Q: The target is an RlmI-like PUA domain-containing protein from Bacillota.

Target sequence: MTDAYITLKKGGGRTLKAGGAWIYDNEIDSVTGDVADGELVHVHDFDGYYMGIGFINRKSKITVRMMSRVKGTQIDDAFIKMRVKNAIDYRMAVIKEEDRSAFRVIFGEADWLPGIVIDKFADILVVQSLALGIDKFKLKIVEFAREILGEYGYNIRGVYERSDAKVRDLEGMPRIKGFIGDEFETKVQIEENGVRYIVDVQDGQKTGFFP

Starting minibinder: HRRWVLVDIEARGPGLSAGEVERALRQAGLPMIPLAAAAMDDDDDDDVFLVLAEVEVDSDLSDEEVEEEVREALEEAFEAAGRDDVEIEVEINH

Co-folded model of the target and the binder:
């Protein structure tokens, strides 16, 4: 766990104080301690008040992406699994069983997993990893999502990554598309309101189903 | 005969804020769902936001027509908010 921290300028952290997750480069007064891009930093307000912990990337104007506002949080496997479980438990509570053919499993900042999006299409997951820090947890997040979905009876047979958005350029990451693990047939049938659709998960375009 | 299309959106303007971009995405005349964003400074005081978003459009549109419709919808939303100085580029993410 890091002992590095940033200190915000007076008046800084406006998005964070409004309930968001981002700290911009021009809100940071100083960085104390040794830390590389993609690693964790603690965040202190200008007067020393503890604001939380997040991933730093100084290549980006969105310089810190917050993971937790709770002092003492350890960003480890158990913590990440809890966040993935929270996201999936929520969906199982609000999405009717007949509507679970395809849905968004993890929705980045909305699930306090900034920069990662996971969609389910039948028994396939599609992953988009869009920020440097969370990218280091991508494979574990996928593993936990498969495990937890499986506990609900949804057995995932394959995972495809579509991490080729331009936002990765500004995060200092190469664009990536491909299978995580074994190759599989990428056309899958889903159902929405009793209507069956074929979706090719390699294709970035979608038709007639969920956000 | 509607479809969702994944697009990379670039919004560029002087003093452009995340809040202004978020509002424009919500108020555009097309359903848009932002997935991720990144930001940088440009050469000369412009702020640049990249947004990966899903947009619902008419399924009959060509790729070029989709890009133009999204760009126009966002330009109109920015203009309605008093920002006629924001440049928008849109590219379908295949």
């Amino acid at each position: 766990m890091t002992d590095a921290y940033i200190t915000l300028k007076k008046g800084g952290g406006r998005t964070l104080k409004a309930g968001g997750a981002w700290i911009y480069d021009n809100e940071i007064d100083s960085v104390t301690g040794d830390v590389a891009d993609g690693e964790l930093v603690h965040v202190h307000d200008f007067d020393g008040y503890y604001m939380g912990i997040g991933f730093i990337n100084r290549k980006s104007k969105i310089t810190v992406r917050m993971m937790s506002r709770v002092k003492g949080t350890q960003i480890d496997d158990a913590f990440i699994k809890m966040r993935v479980k929270n996201a999936i438990d929520y969906r199982m509570a609000v999405i009717k069983e007949e509507d679970r053919s395809a849905f968004r499993v993890i929705f980045g900042e909305a699930d306090w997993l900034p920069g990662i999006v996971i969609d389910k299409f039948a028994d396939i997951l599609v992953v988009q990893s869009l920020a440097l820090g969370i990218d280091k947890f991508k494979l574990k997040i996928v593993e936990f999502a498969r495990e937890i979905l499986g506990e609900y009876g949804y057995n995932i047979r394959g995972v495809y990554e579509r991490s080729d958005a331009k936002v990765r350029d500004l995060e200092g990451m190469p664009r990536i598309k491909g299978f995580i693990g074994d190759e599989f047939e990428t056309k899958v049938q889903i159902e929405e309101n009793g209507v069956r659709y074929i979706v090719d998960v390699q294709d970035g375009q979608k038709t007639g189903f969920f956000p | 005969h509607r479809r969702w299309v994944l697009v990379d959106i670039e919004a560029r303007g002087p003093g452009l804020s995340a809040g202004e971009v978020e509002r424009a995405l919500r108020q555009a005349g097309l359903p848009m769902i932002p997935l991720a964003a990144a930001a940088m400074d440009d050469d000369d005081d412009d702020d640049v936001f990249l947004v990966l978003a899903e947009v619902e459009v008419d399924s009959d549109l060509s790729d070029e027509e989709v890009e133009e419709e999204v760009r126009e919808a966002l330009e109109e939303a920015f203009e309605a908010a008093g920002r006629d100085d924001v440049e928008i580029e849109v590219e379908i993410n295949h």

A: All structures and binding effects here are computed rather than measured, so they may be mistaken.

Q: What does L35T do in the binder's second strand?

A: Predicted affinity decreases sharply. L35 rests against the target's F107 and V117, whereas the threonine variant has no reliably placed complex. Threonine is shorter and carries a hydroxyl, so it probably covers this hydrophobic patch poorly. The starting sequence remains the working design.

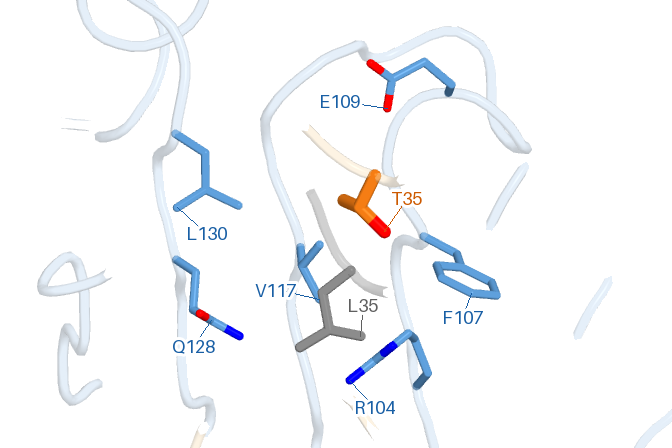
L35T near the target's F107, V117 and L130, with the old side chain gray, the new one orange and target residues blue. Here and below, any dashes link polar atoms that lie close in one sampled model; the text goes by what most predictions agree on, which may be fewer bonds.

Q: And D41L, farther along that strand?

A: The variant ranks lower and is dropped. The binder's D41 lies against the target's K61 and forms a salt bridge with it. With leucine, the binding arrangement becomes uncertain. A hydrocarbon side chain cannot pair with the lysine's positive charge, which likely accounts for the predicted loss.

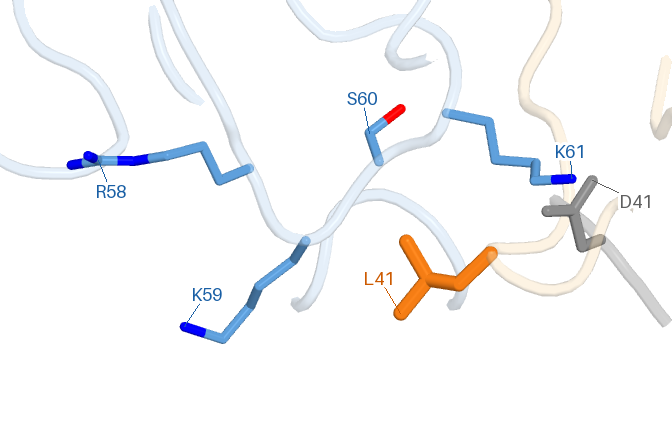
D41L with the target's K59, S60 and K61.

Q: How does A39V fare?

A: It is much less likely to bind, by the model, so alanine stays. The binder's A39 touches the target's K61, and their backbones are hydrogen bonded. No dependable pose emerges with valine. Backbone pairing needs a close approach, and a branched side chain may be too bulky to allow it.

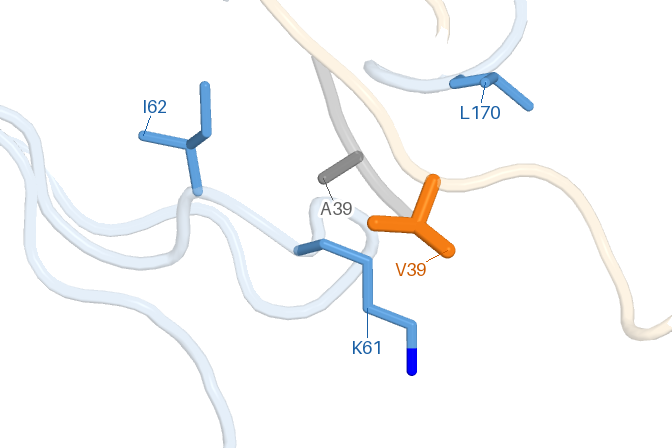
A39V with the target's K61, I62 and L170.

Q: What about L52A, in the third strand?

A: That is a predicted loss, and leucine is retained. L52 packs against the target's L130 and A165, while alanine only grazes those residues and V167. The longer side chain appears necessary to reach this nonpolar surface and fill the space above it.

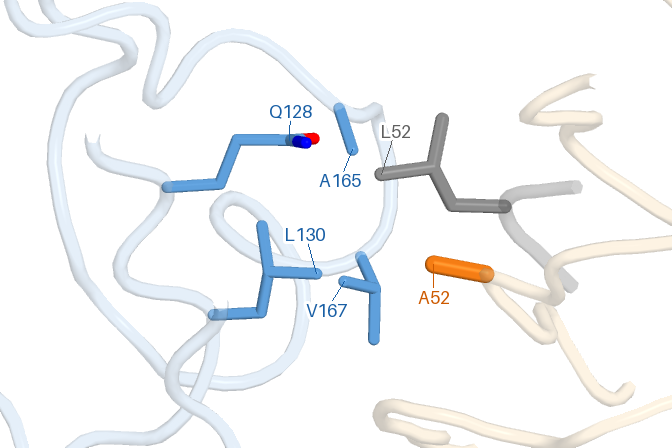
L52A with the target's L130, A165 and V167.

Q: What happens with A39G?

A: Predicted affinity increases, and this becomes the working design. Glycine gives up alanine's packing on the target's K61 but keeps the backbone pairing and adds a backbone hydrogen bond to the target's S60. Elsewhere, the binder's F49 settles against K61, while its A38 loses contact with the target's V167. Taken with the valine result, this suggests a tight spot where less bulk lets the chains fit better.

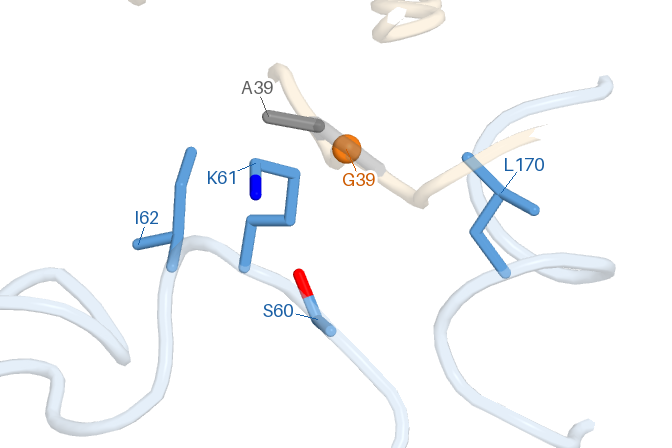
A39G with the target's S60, K61 and I62.

Q: How does A36G compare with that design?

A: It ranks higher and is carried forward alongside A39G. The binder's A36 packs on the target's L130, and glycine only brushes L130 and V167. Reduced contact does not itself explain a gain. Extra room or backbone freedom might help the strand settle, but that is conjecture.

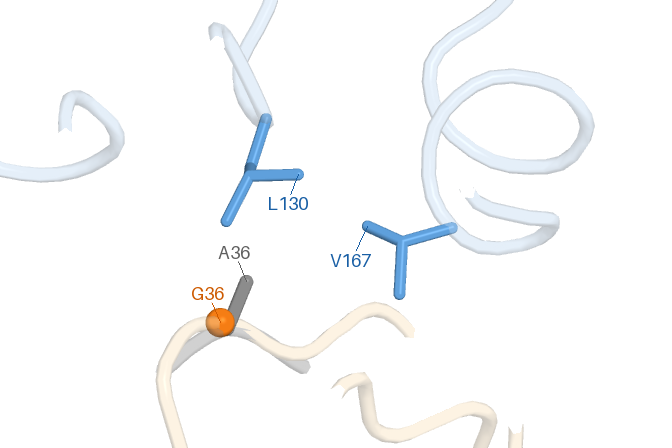
A36G with the target's L130 and V167.

Q: What is the effect of D8A, in the first strand?

A: It is predicted to destabilize the complex substantially and is not adopted. The binder's D8 rests on the target's K166 and hydrogen bonds to its backbone, whereas alanine makes no lasting contact. The binder's L35 gains packing on the target's V117, but G39 loses its bond to the target's S60. The aspartate's hydrogen bond looks like an important anchor.

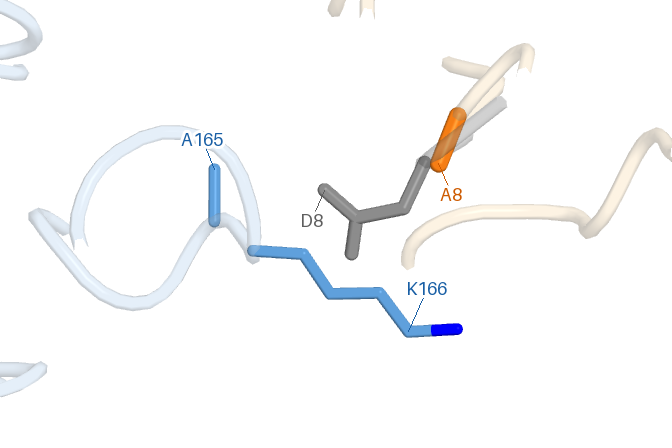
D8A with the target's A165 and K166.

Q: And H94F, at the binder's C-terminus?

A: The ranking is essentially unchanged, so histidine stays. H94 hydrogen bonds through its backbone to the target's R162. Phenylalanine keeps that bond and adds one to the target's K177. Since these are main-chain interactions, the type of ring probably matters little.

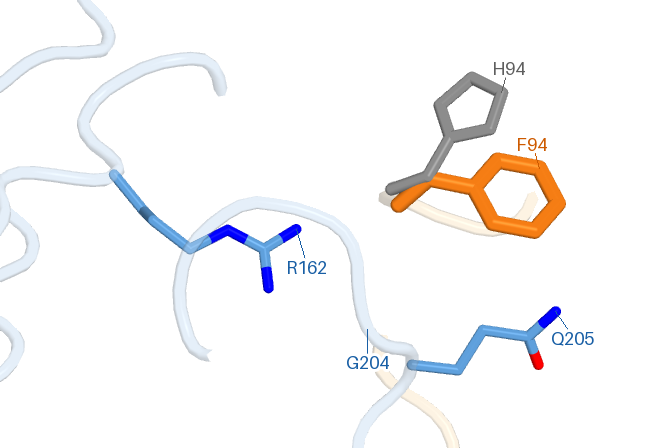
H94F with the target's R162, G204 and Q205.

Q: What does D8M give?

A: A large predicted loss, leaving aspartate in place. Methionine packs against the target's A165, K166 and V167, but the hydrogen bond to the K166 backbone disappears, as does the one between the binder's G39 and the target's S60. Both a small and a long nonpolar replacement fare poorly, suggesting that packing cannot stand in for the carboxylate.

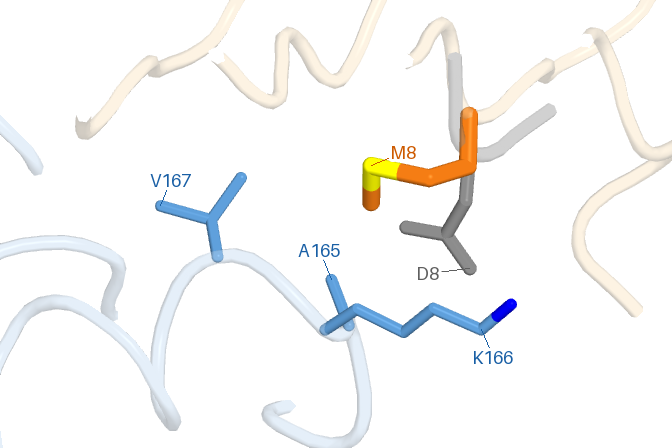
D8M with the target's A165, K166 and V167.

Q: How does A37L turn out?

A: Predicted affinity holds about level, and the substitution is not kept. Like alanine, leucine packs on the target's W22 and makes a backbone hydrogen bond to its R65. It also reaches the target's I62, while the binder's G39 loses its bond to S60. There seems to be room for a larger residue, with no net benefit.

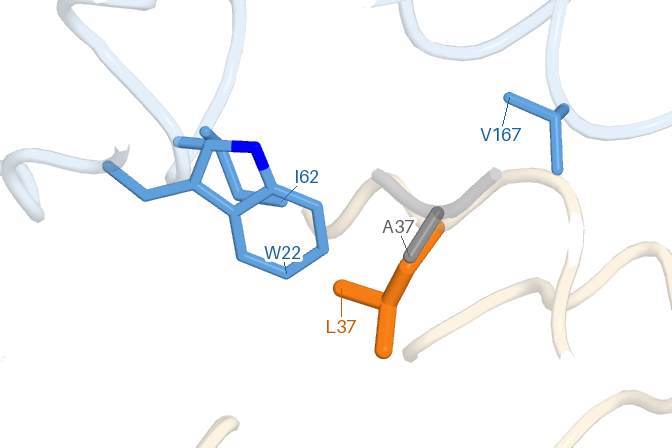
A37L with the target's W22, I62 and V167.

Q: What about N93I, in the binder's terminal loop?

A: This variant ranks far lower and is discarded. N93 hydrogen bonds to the target's R162 and D164, while isoleucine makes only glancing contact with R162. The salt bridge between the binder's E54 and the target's K206 also goes. An amide can both donate and accept hydrogen bonds, which plausibly suits these oppositely charged partners better than a hydrocarbon does.

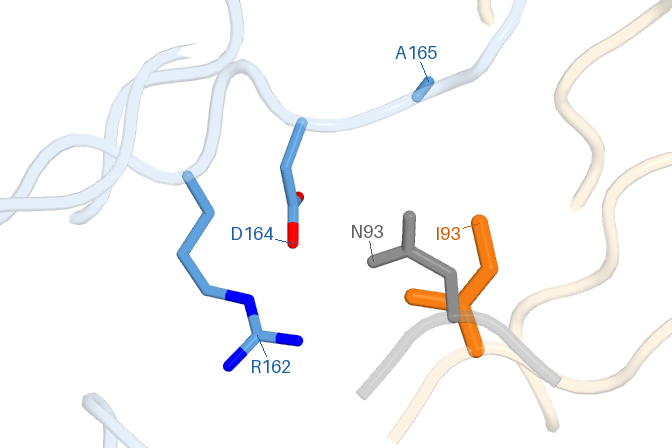
N93I with the target's R162, D164 and A165.

Q: What happens with E91A, in the fourth strand?

A: The model finds it about as likely to bind, and the working design stands. The binder's E91 forms a salt bridge with the target's K166, and alanine has no persistent target contact. That charge pair apparently contributes little, perhaps because water competes for both partners.

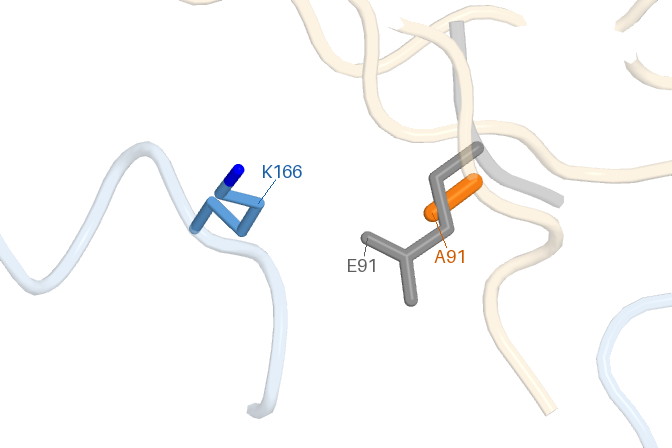
E91A with the target's K166.

Q: And E91Q?

A: It ranks about the same, so glutamate stays. Glutamine replaces the salt bridge with a hydrogen bond to the target's K166. Charged, neutral polar and small residues all perform similarly, implying that the complex depends little on this binder side chain.

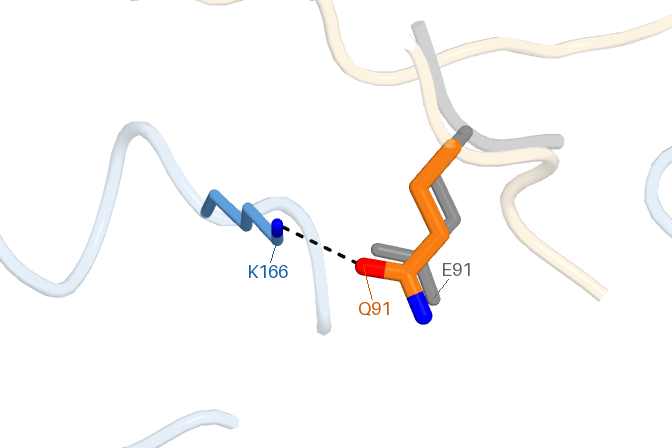
E91Q with the target's K166.

Q: What does H94W do?

A: There is no clear predicted gain or loss, and it is not adopted. Tryptophan keeps the backbone bond to the target's R162, adds one to K177 and lays its ring against Q205. That extra contact with a polar residue seems to be worth little.

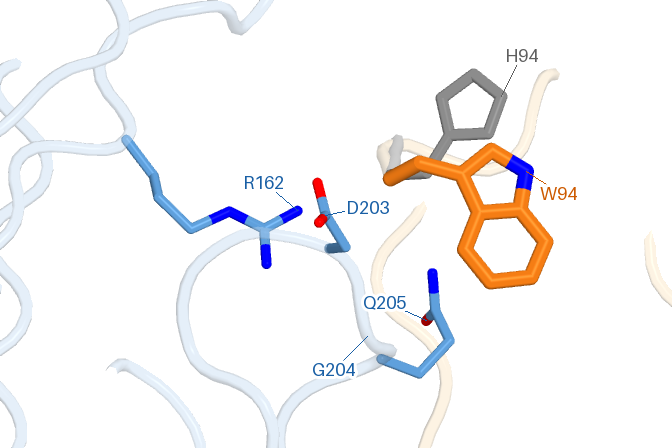
H94W with the target's R162, G204 and Q205.

Q: How does L50A fare, in the third strand?

A: It is predicted to stabilize the complex and joins A36G and A39G in the working design. Alanine touches the same target residues as leucine: K166, V167 and L170. The binder's D8 gains packing on the target's A165, and its E10 now lies against K166 and forms a salt bridge with it.

In exchange, the binder's E91 and E54 lose their salt bridges to K166 and K206, respectively, and G39 loses its bond to S60. The smaller residue may let the sheet sit closer to the target helix carrying K166.

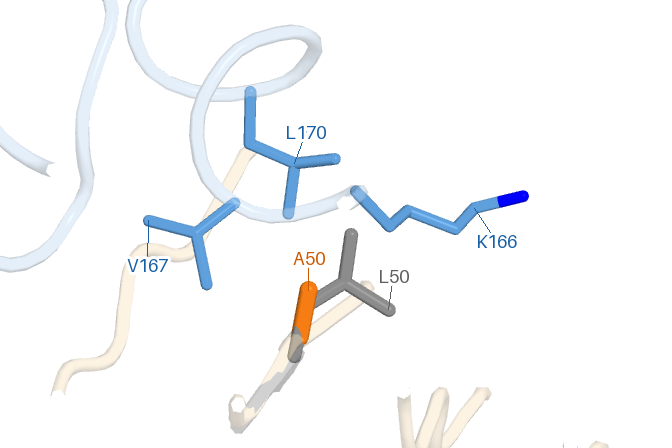
L50A with the target's K166, V167 and L170.

Q: What does H94W do now that L50A is present?

A: Predicted affinity again barely moves, and histidine is retained. H94 already makes backbone bonds to the target's R162 and K177 in this design. Tryptophan preserves them and adds packing on Q205, while the binder's A38 regains contact with the target's V167. This supports the idea that the main chain does the useful work here.

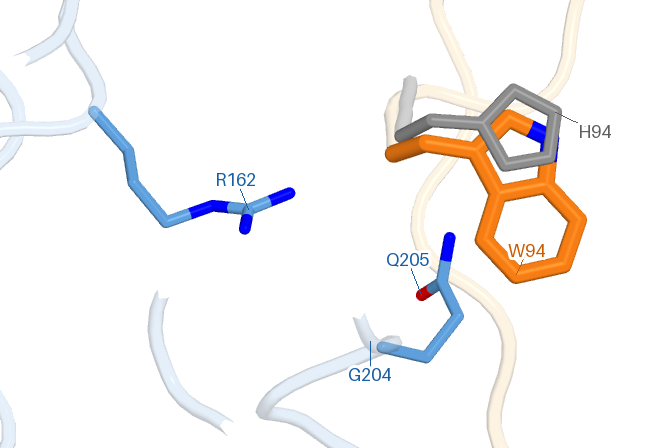
H94W with the target's R162, G204 and Q205.

Q: What about V5S, in the first strand?

A: It leaves the ranking much as it was and is not kept. The binder's V5 only skims the target's Q205, and serine has no consistent contact. There is probably little interaction to lose at this position.

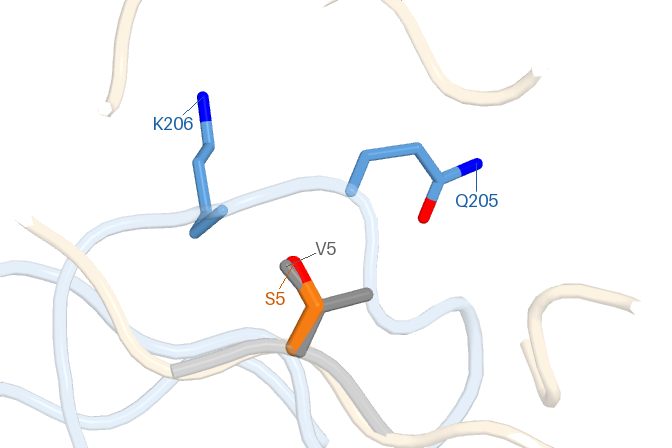
V5S with the target's Q205 and K206.

Q: And E22L, in the binder's first helix?

A: The variant is neither clearly more nor less likely to bind, by the model, so glutamate stays. The binder's E22 has no regular partner on the target, while leucine packs against the target's W22. A nonpolar side chain suits that aromatic ring, but the contact may be too peripheral to matter.

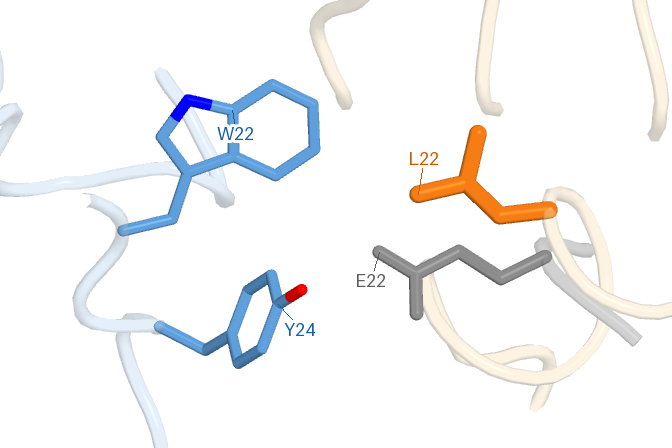
E22L with the target's W22 and Y24.

Q: Which design ranks best overall?

A: The one carrying A36G/A39G/L50A. It ranks far higher than the starting design, and its interface is predicted with confidence.

Final sequence: HRRWVLVDIEARGPGLSAGEVERALRQAGLPMIPLGAAGMDDDDDDDVFAVLAEVEVDSDLSDEEVEEEVREALEEAFEAAGRDDVEIEVEINH

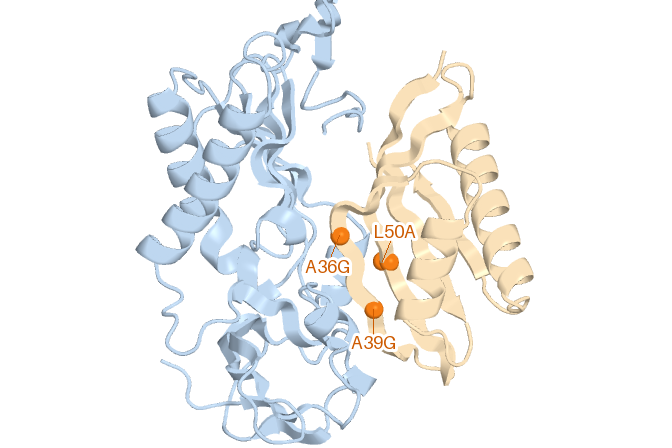
The whole final complex, with the target pale blue, the binder pale orange and side chains that differ from the start shown as orange spheres.

Q: What does this target want from a binder?

A: The predictions favor a close-fitting sheet with hydrophobic side chains in specific places. Leucine suits binder position 35, against the target's F107, and position 52, against L130 and A165. Small residues are preferred nearby: glycine at 36, glycine at 39 where the backbone pairs with the target's K61, and alanine at 50 facing K166, V167 and L170.

They also favor well-placed polar anchors. The binder's D8 bonds to the target's K166 backbone, D41 pairs with K61, and N93 bonds to R162 and D164. The modelled interface also includes salt bridges from the binder's E10, D47 and E54 to the target's K166, K61 and R104, respectively, though no variant tests those individually.

Binder positions 5, 22, 37, 91 and 94 tolerate the substitutions tried, and added contacts there bring no clear predicted gain. The predictions argue against making positions 8, 41 or 93 nonpolar, shortening the leucines at 35 or 52, or adding bulk at 39.